Q: What chemical problem does this site pose for a binder?

A: The target, a bacterial cyclophilin-like domain-containing protein, mixes aromatic rings and prolines with charges of both signs, spread over strands and loops. A 65-residue helical minibinder has to cover the nonpolar surfaces while accommodating the charged groups between them. All structures and outcomes here are computed, not measured, with each change in binding reflecting how a structure prediction model rates that variant's interface.

Q: The target's sequence is: MKIQIKAKDAVLTATLSDSEAACDFASLLPLPLTMNDLFRREKYAHLPRAISEGGKRTHTYEVGDIAYWPPGPDVAIFYRHDGQRIPQPGIVVLGRIDSGVDVFDVPGSTSVTIALISGAQGRR

The binder starts as: MEEAVAYVEANWDKVEPEDHPFAEQVRDTYRELVAVGNNLTEEHRPKIVSVDKGLERLVYHIRSQ

A model of the two together, with the target as the first chain:
């Protein structure tokens, strides 16, 4: 399942996992978010509701990962690795940005719109 | 924020050792902001936001032990 992430001057694509969490995340789209920065490693934003935690849970991430932090409930995009891990309960993997994640390597908040990629948008 | 930092420090032994570097980053960044004091500006906002979110993660971690 492919999604697009439209930032101010860039449109990125990402590939979602086939997990329950990723499917539930997709059900929220399209989703405008103002993403805050955490220590110049990730952008995160509050989701309008909690989603399924059915998926790969981990305390580690790779650059480009899209993940769910359940207690927020938050979605996060990791754009730089600082060598640290995520404390319990960890994160649930949702997917990964295909390319161009370094556009998020800017200070402060970033506004995005996340949406399903064409062909899927108009379906009920 | 001051209360959340105190809570994390009082419960440091409940933070998994692998997460101590993150906890130290949050604590040390908080101390940096306190040292700036009344001279805080919009320039410091990303650090304030990061400390606040980091404390949220650590407090949840401790409380779920």
């Amino acid at each position: 399942m492919k999604i697009q992430i439209k930032a101010k001057d860039a449109v990125l694509t990402a590939t979602l996992s086939d997990s329950e969490a990723a499917c539930d995340f997709a059900s929220l789209l399209p989703l405008p978010l103002t993403m805050n920065d955490l220590f110049r490693r990730e952008k995160y934003a509050h989701l309008p509701r909690a989603i399924s935690e059915g998926g790969k849970r981990t305390h580690t991430y790779e650059v480009g990962d899209i993940a769910y932090w359940p207690p927020g409930p938050d979605v996060a995009i990791f754009y730089r690795h600082d060598g640290q891990r995520i404390p319990q309960p960890g994160i649930v993997v949702l997917g990964r940005i295909d390319s161009g994640v370094d556009v998020f390597d800017v200070p402060g908040s970033t506004s995005v719109t996340i949406a399903l990629i064409s062909g899927a948008q108009g379906r009920r | 924020m001051e209360e959340a930092v105190a809570y994390v420090e009082a419960n440091w032994d409940k933070v998994e050792p692998e997460d101590h570097p993150f906890a130290e980053q949050v604590r040390d960044t908080y101390r940096e902001l306190v040292a700036v004091g009344n001279n805080l500006t919009e320039e410091h906002r990303p650090k304030i936001v990061s400390v606040d979110k980091g404390l949220e993660r650590l407090v949840y971690h401790i409380r779920s032990q």

What do the binder replacements T29R and R63E do?

A: They are predicted to weaken binding. The binder's Thr29, in helix 2, rests against the target's Phe39, and arginine keeps that contact. Position 63, in helix 3, has no lasting contact either way. The contacts leave the loss unexplained, and the starting sequence remains the working design.

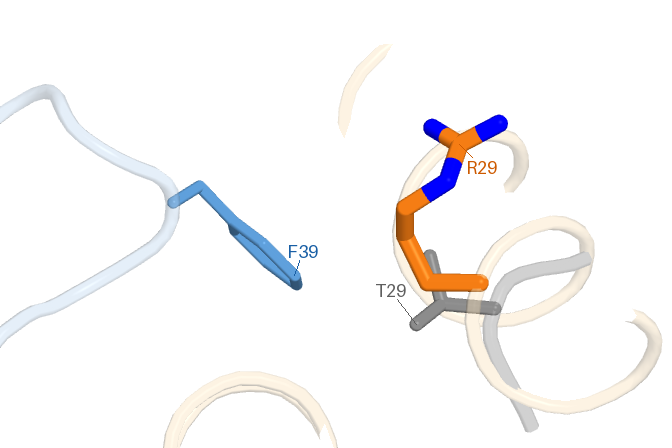
T29R beside the target's Phe39, with the old side chain gray, the new one orange and target residues blue. Each close-up shows one of several predicted models, with close polar atoms joined by dashes; the description keeps to bonds found in a majority of the models.

Q: What about T29M with E56L?

A: The modelled interface deteriorates sharply, and the binder can no longer be placed reliably. Leucine removes a possible repulsion between Glu56, in helix 3, and the target's Asp74, while methionine lengthens the side chain facing the target's Phe39. Both sound reasonable, but the pair is dropped.

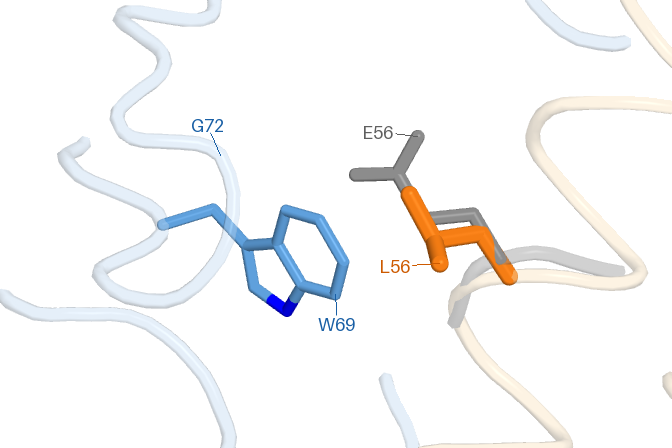
E56L with the target's Trp69 and Gly72.

Q: How do S50E and H61E fare?

A: They are predicted to be very damaging, leaving no dependable bound structure. In helix 3, Ser50 hydrogen-bonds to the backbone of the target's Asp37 and Phe39, and His61 lies against the target's Pro87. A bulkier, charged glutamate may not fit where serine approaches the backbone, though this step cannot separate the replacements.

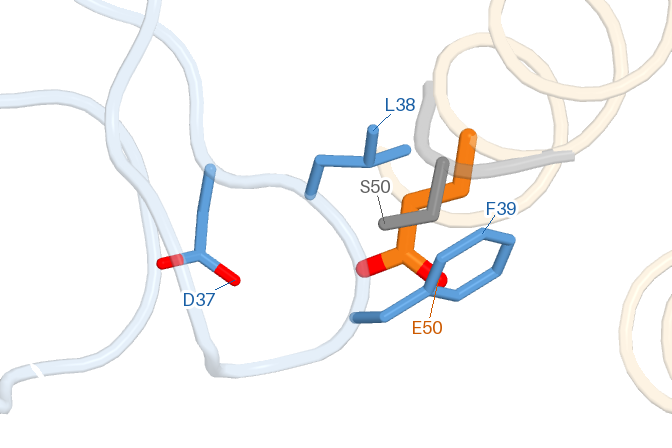
S50E with the target's Asp37, Leu38 and Phe39.

Q: And V49M, S50N and R57K, all in helix 3?

A: This variant is inferior by the score. Met49 still touches the target's Asn36. Asn50 keeps the backbone hydrogen bond to the target's Phe39 but loses Asp37 and Leu38. Lys57 touches the target's Leu38 and Trp69 and escapes the like charge of Arg41, but gives up arginine's salt bridge to Glu42. The binder's Thr29 also leaves Phe39. The lost polar contacts are a plausible cause.

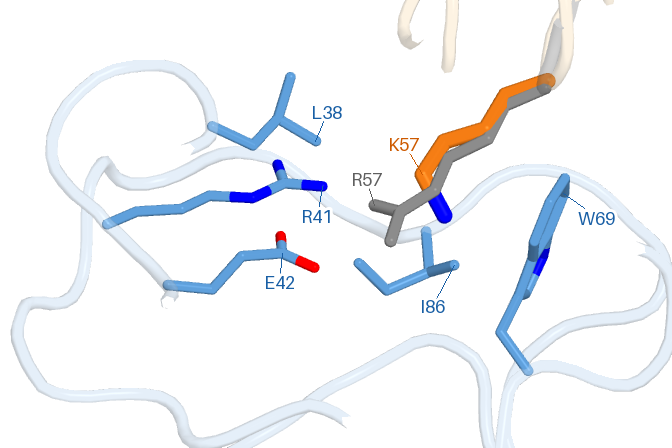
R57K with the target's Leu38, Arg41, Glu42, Trp69 and Ile86.

Q: What happens with V26I and H61E?

A: The pair is predicted to strengthen binding and becomes the working design. Ile26, in helix 2, offers a slightly larger nonpolar side chain to the target's Phe39. Glu61 retains the contact with the target's Pro87, reaches Gln88 and hydrogen-bonds to its backbone, a natural role for a carboxylate. The binder's Phe22 also gains the target's Leu38. Neither replacement can claim the credit alone, but S50E now looks the likelier culprit in the earlier pairing with H61E.

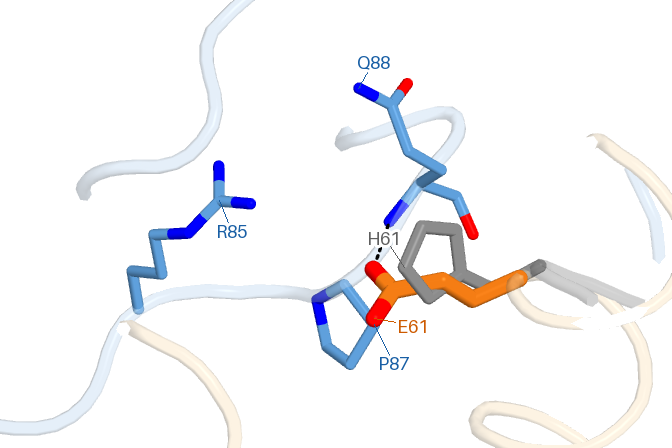
H61E with the target's Arg85, Pro87 and Gln88.

Q: What comes of E18M, V49I and Y60H?

A: They are predicted to diminish binding greatly, and no trustworthy placement emerges. In the working design, Glu18 in helix 2 lies against the target's Arg85, Val49 against Asn36, and Tyr60 in helix 3 against Pro71 and Pro89. Aromatic faces stack well on prolines, so histidine's smaller, more polar ring may serve less well, but the other replacements could matter too.

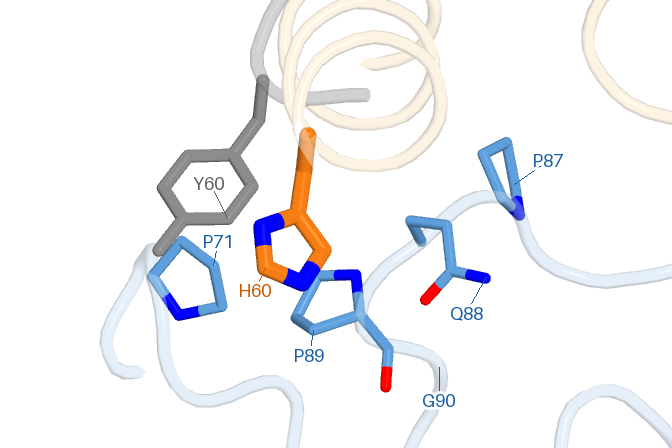
Y60H, with the variant laid onto the earlier design's pose, among the target's Pro71, Pro87, Gln88, Pro89 and Gly90.

Q: How about E18Q, Q25N and E56Q?

A: Predicted binding falls steeply, with the binder's position left uncertain. Gln25, in helix 2, touches the target's Phe39 and hydrogen-bonds to Gln84, and asparagine may be too short for both jobs. The other replacements neutralize Glu18, beside the target's Arg85, and Glu56, which in the working design rests on the target's Trp69. Even modest chemical changes can add up badly.

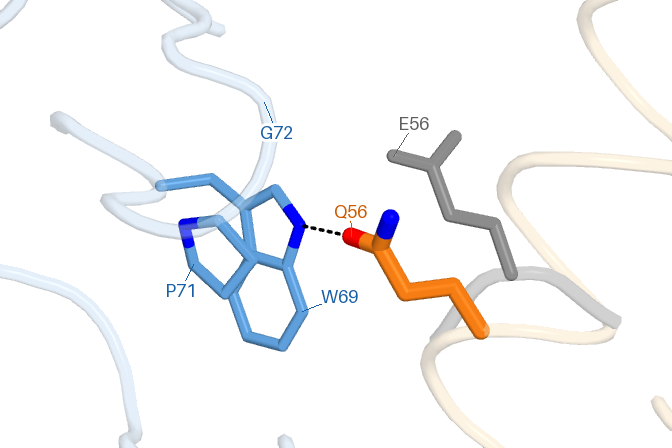
E56Q with the target's Trp69, Pro71 and Gly72.

Q: What do V49A, K53L and Y60D bring?

A: The modelled interface deteriorates severely, yielding no credible complex. Lys53, in helix 3, lays its chain against the target's Leu38, Tyr44 and Trp69 and forms a salt bridge with Asp74. Leucine cannot supply that charge. Alanine also offers less to the target's Asn36, and aspartate removes the ring facing the target's prolines, so there are several possible causes.

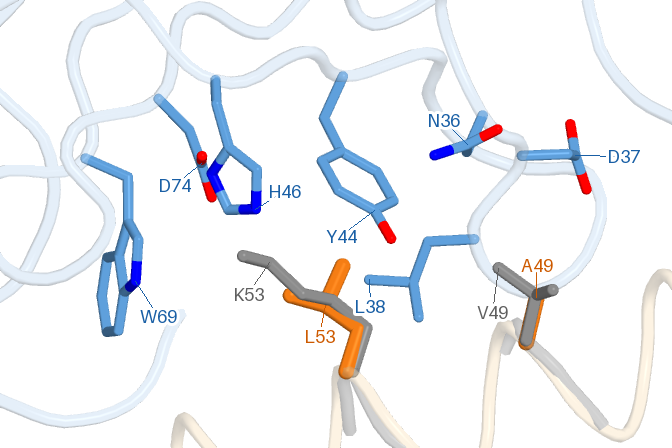
K53L and V49A with the target's Asn36, Asp37, Leu38, Tyr44, His46, Trp69 and Asp74.

Q: What is the effect of P21K and L58F?

A: They are predicted to weaken binding. Position 21, in helix 2, only grazes the target's Gln84 before and after. Phe58, in helix 3, sits against the target's Pro87, which leucine hardly reaches. However, the binder's Asp19 stops packing against the target's Arg85, and the binder's Phe22 loses Leu38. A local gain may come at the expense of the surrounding fit.

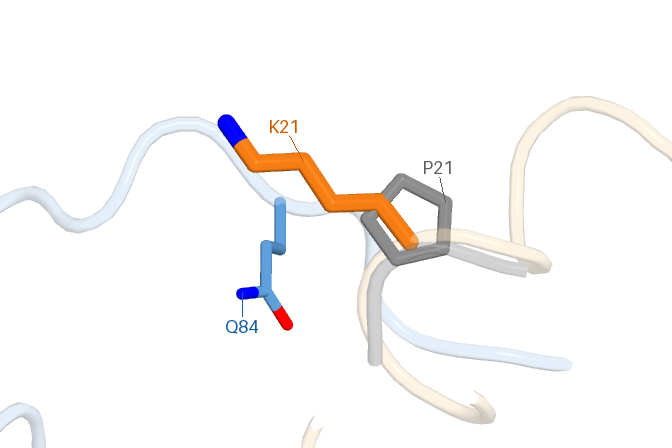
P21K beside the target's Gln84.

Q: And E16D, V49W and R57E?

A: The combination is far inferior by the score, with no reliable binding geometry. Glu16, in a binder loop, forms a salt bridge with the target's Arg85 and a hydrogen bond to Gln88, and aspartate has less reach. Tryptophan adds considerable bulk by the target's Asn36. Glu57 would face the target's Glu42 with a like charge, probably turning attraction into repulsion.

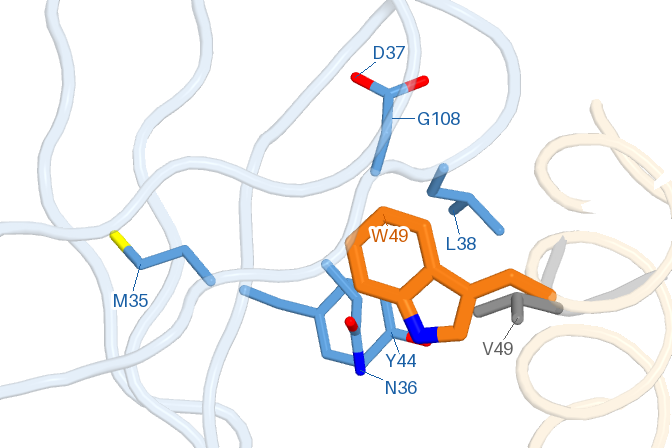
V49W, with the variant laid onto the earlier design's pose, among the target's Met35, Asn36, Asp37, Leu38, Tyr44 and Gly108.

Q: Where do E16R and Y60L lead?

A: They are predicted to be highly damaging, and the model finds no convincing arrangement. Arginine puts a positive charge where Glu16 pairs with the target's Arg85. Leucine stays nonpolar but lacks the flat face that Tyr60 presents to the target's Pro71 and Pro89. Either could account for the loss.

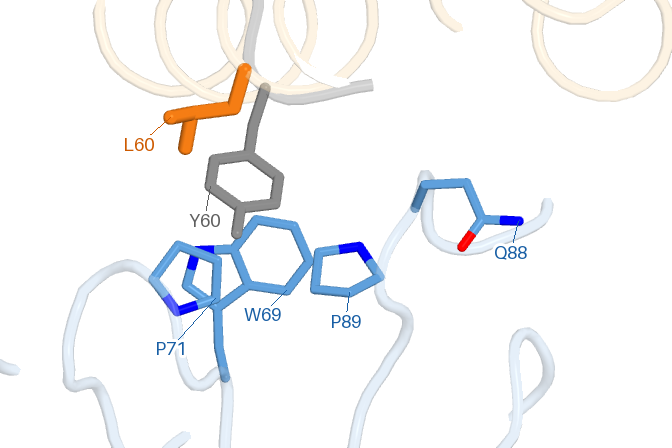
Y60L with the target's Trp69, Pro71, Gln88 and Pro89.

Q: What about I26V, E56Y and R57N?

A: They are predicted to diminish binding substantially. Val26 still touches the target's Phe39, and Tyr56 keeps Trp69 while adding a hydrogen bond to the backbone of Pro71. Asn57 also keeps the target's Trp69 but has no salt bridge to Glu42. Elsewhere, packing is lost between the binder's Asp19, Lys53 and Glu61 and the target's Arg85, Trp69 and Pro87, respectively. The new hydrogen bond apparently cannot make up for this.

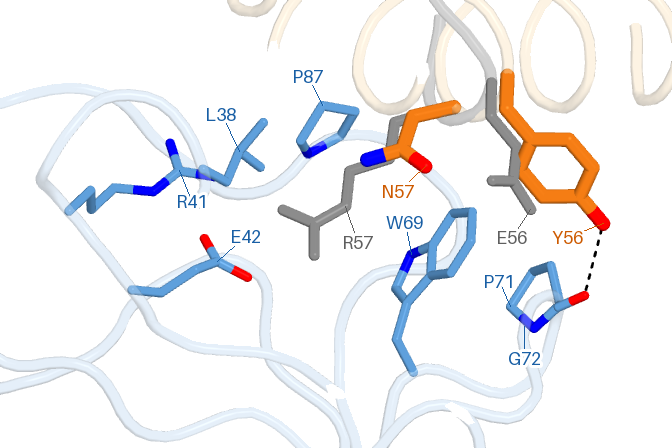
R57N and E56Y with the target's Leu38, Arg41, Glu42, Trp69, Pro71, Gly72 and Pro87.

Q: How does the design respond to E18M and Q25A?

A: The modelled interface deteriorates drastically, and the binder's placement becomes doubtful. Alanine cannot make Gln25's hydrogen bond to the target's Gln84 and offers little to Phe39. Methionine removes an acid near the target's Arg85. Their separate costs are unknown.

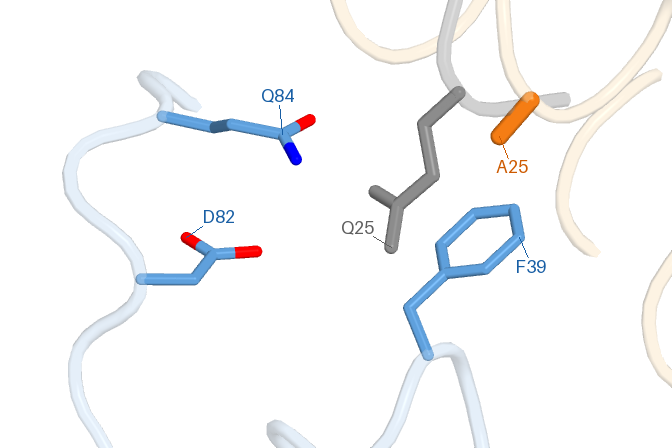
Q25A with the target's Phe39, Asp82 and Gln84.

Q: What do Q25W and S50M do?

A: They are predicted to weaken binding severely, again without a dependable complex. Both put larger nonpolar groups near the target's Phe39, but they displace the amide that bonds to the target's Gln84 and the hydroxyl that bonds to its backbone. Crowding and lost hydrogen bonds are both plausible explanations.

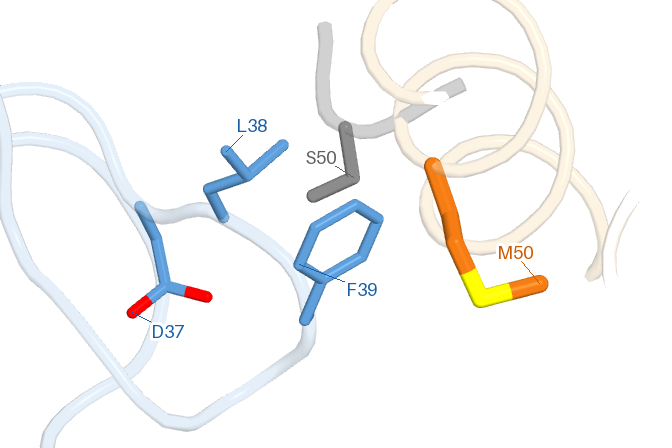
S50M with the target's Asp37, Leu38 and Phe39.

Q: And E18I with R57E?

A: This pair is predicted to be strongly damaging, leaving the bound arrangement unresolved. Isoleucine removes the charge beside the target's Arg85. Glu57 might be expected to suit the target's Arg41, but it forfeits the pairing with Glu42. Every replacement of Arg57 so far accompanies a loss, suggesting that this salt bridge outweighs the nearby repulsion.

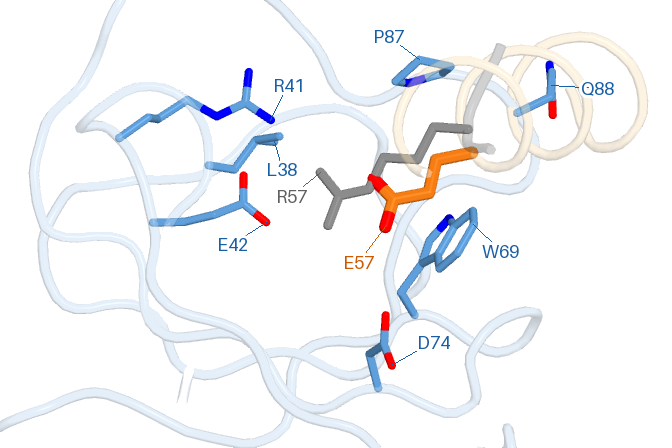
R57E, with the variant laid onto the earlier design's pose, among the target's Leu38, Arg41, Glu42, Trp69, Asp74, Pro87 and Gln88.

Q: What follows from P21Q and E56Q?

A: The result is much inferior by the score. Gln21 makes fuller contact with the target's Gln84, while Gln56 only brushes the target's Trp69, where glutamate rests against it. These small shifts hardly explain so large a drop. Proline may help shape the start of helix 2, but that is conjecture.

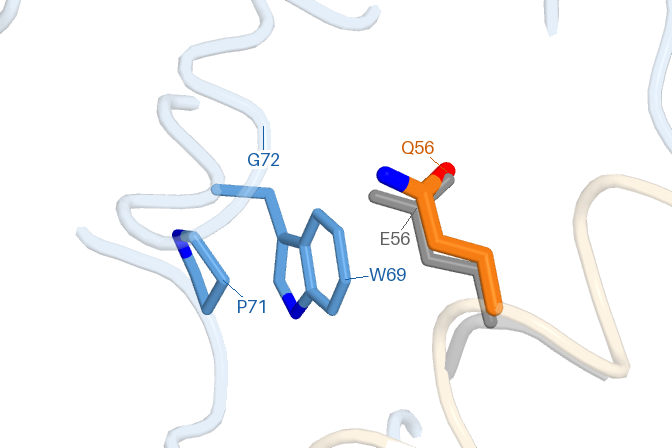
E56Q with the target's Trp69, Pro71 and Gly72.

Q: How do W12Y and P46L turn out?

A: They are predicted to boost binding, and both enter the working design. Pro46, in helix 3, touches the target's Gly108, and leucine extends to Pro107 as well. Position 12, in helix 1, has no persistent target contact in either form. Wider coverage of that target loop is the visible explanation, though Tyr12 could act through the binder's fold.

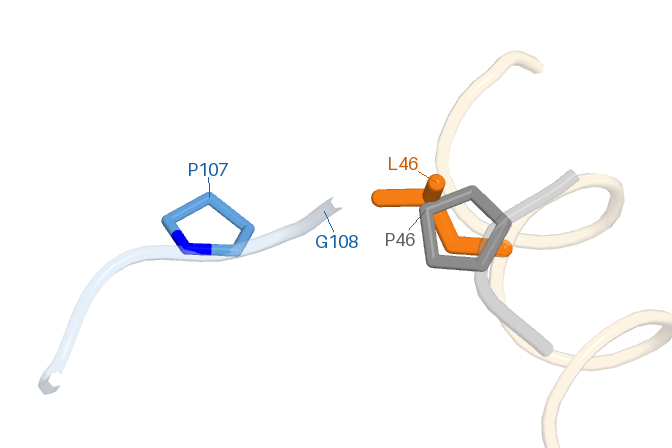
P46L with the target's Pro107 and Gly108.

Q: What about D13H, H20F and L46H?

A: The modelled interface improves, and all three are carried into the working design. His46 touches the target's Pro107 and Gly108 just as leucine does, suggesting that this spot accepts a polar ring as well as a hydrocarbon. Positions 13, in helix 1, and 20, in helix 2, make no sustained target contact before or after. The contacts do not reveal the source of the gain.

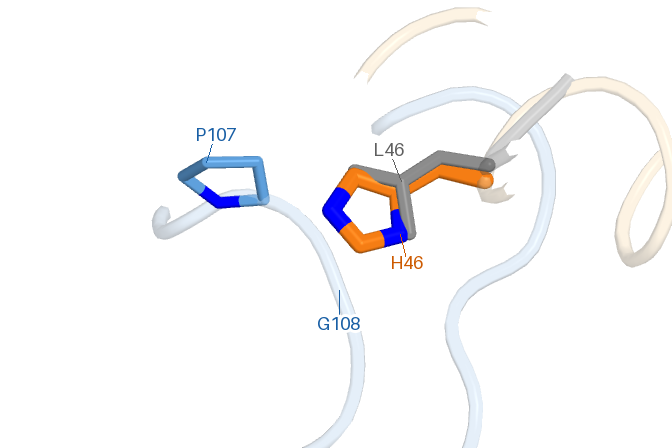
L46H with the target's Pro107 and Gly108.

Q: And E16D with K53I?

A: They are predicted to diminish binding greatly, so neither is kept. Asp16 preserves the salt bridge to the target's Arg85 but loses the hydrogen bond to Gln88. Ile53 keeps the target's Leu38 and Tyr44 but loses Trp69 and the salt bridge to Asp74. The binder's Glu56 and Tyr60 also leave Trp69, and its Asp19 stops packing against Arg85. A new salt bridge from the binder's Glu18 to Arg85 and a contact from Tyr60 to the target's Pro89 do not appear to compensate.

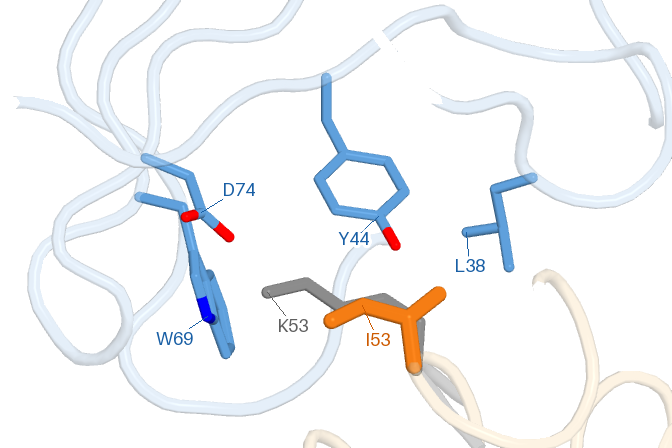
K53I with the target's Leu38, Tyr44, Trp69 and Asp74.

Q: Which design is best overall?

A: It is the one carrying W12Y, D13H, H20F, V26I, P46H and H61E. It is predicted to bind far better than the start, and its interface is modelled with confidence.

Its sequence is: MEEAVAYVEANYHKVEPEDFPFAEQIRDTYRELVAVGNNLTEEHRHKIVSVDKGLERLVYEIRSQ

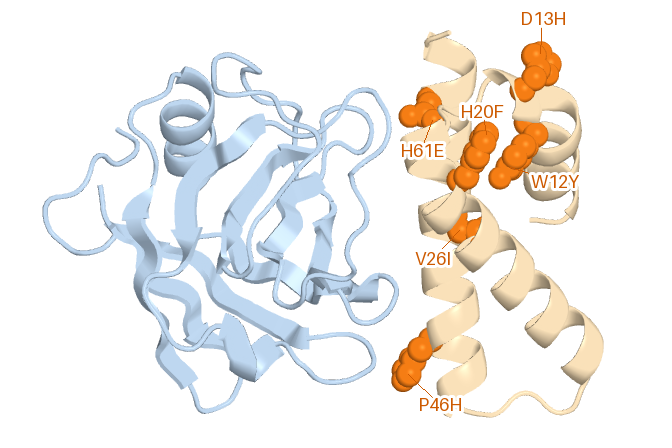
The whole final complex, with the target pale blue, the binder pale orange and side chains that differ from the start as orange spheres.

Q: What does this target want from a binder?

A: The predictions favor nonpolar packing framed by well-placed polar groups, although every step combines replacements, so individual preferences are inferences. The target's Phe39 is covered by the binder's Phe22, Ile26, Thr29 and Gln25, which also hydrogen-bonds to the target's Gln84. Binder position 50 suits a small hydrogen-bonding side chain such as serine, close to the target's backbone.

Along helix 3, the long, positive Lys53 and Arg57 pair with the target's Asp74 and Glu42 while lying against Trp69, alongside the binder's Glu56. An aromatic Tyr60 covers the target's Trp69 and Pro71, and histidine or leucine at binder position 46 reaches the target's Pro107 and Gly108. The target's Arg85 favors acidic partners, making salt bridges with the binder's Glu16, Asp19 and Glu61, with Glu18 close by.

The predictions argue against enlarging Ser50, shortening or reversing Glu16, stripping the charge from Glu18, Lys53, Glu56 or Arg57, and giving up Gln25's amide or Tyr60's ring. They also disfavor gaining a new contact at the cost of established ones.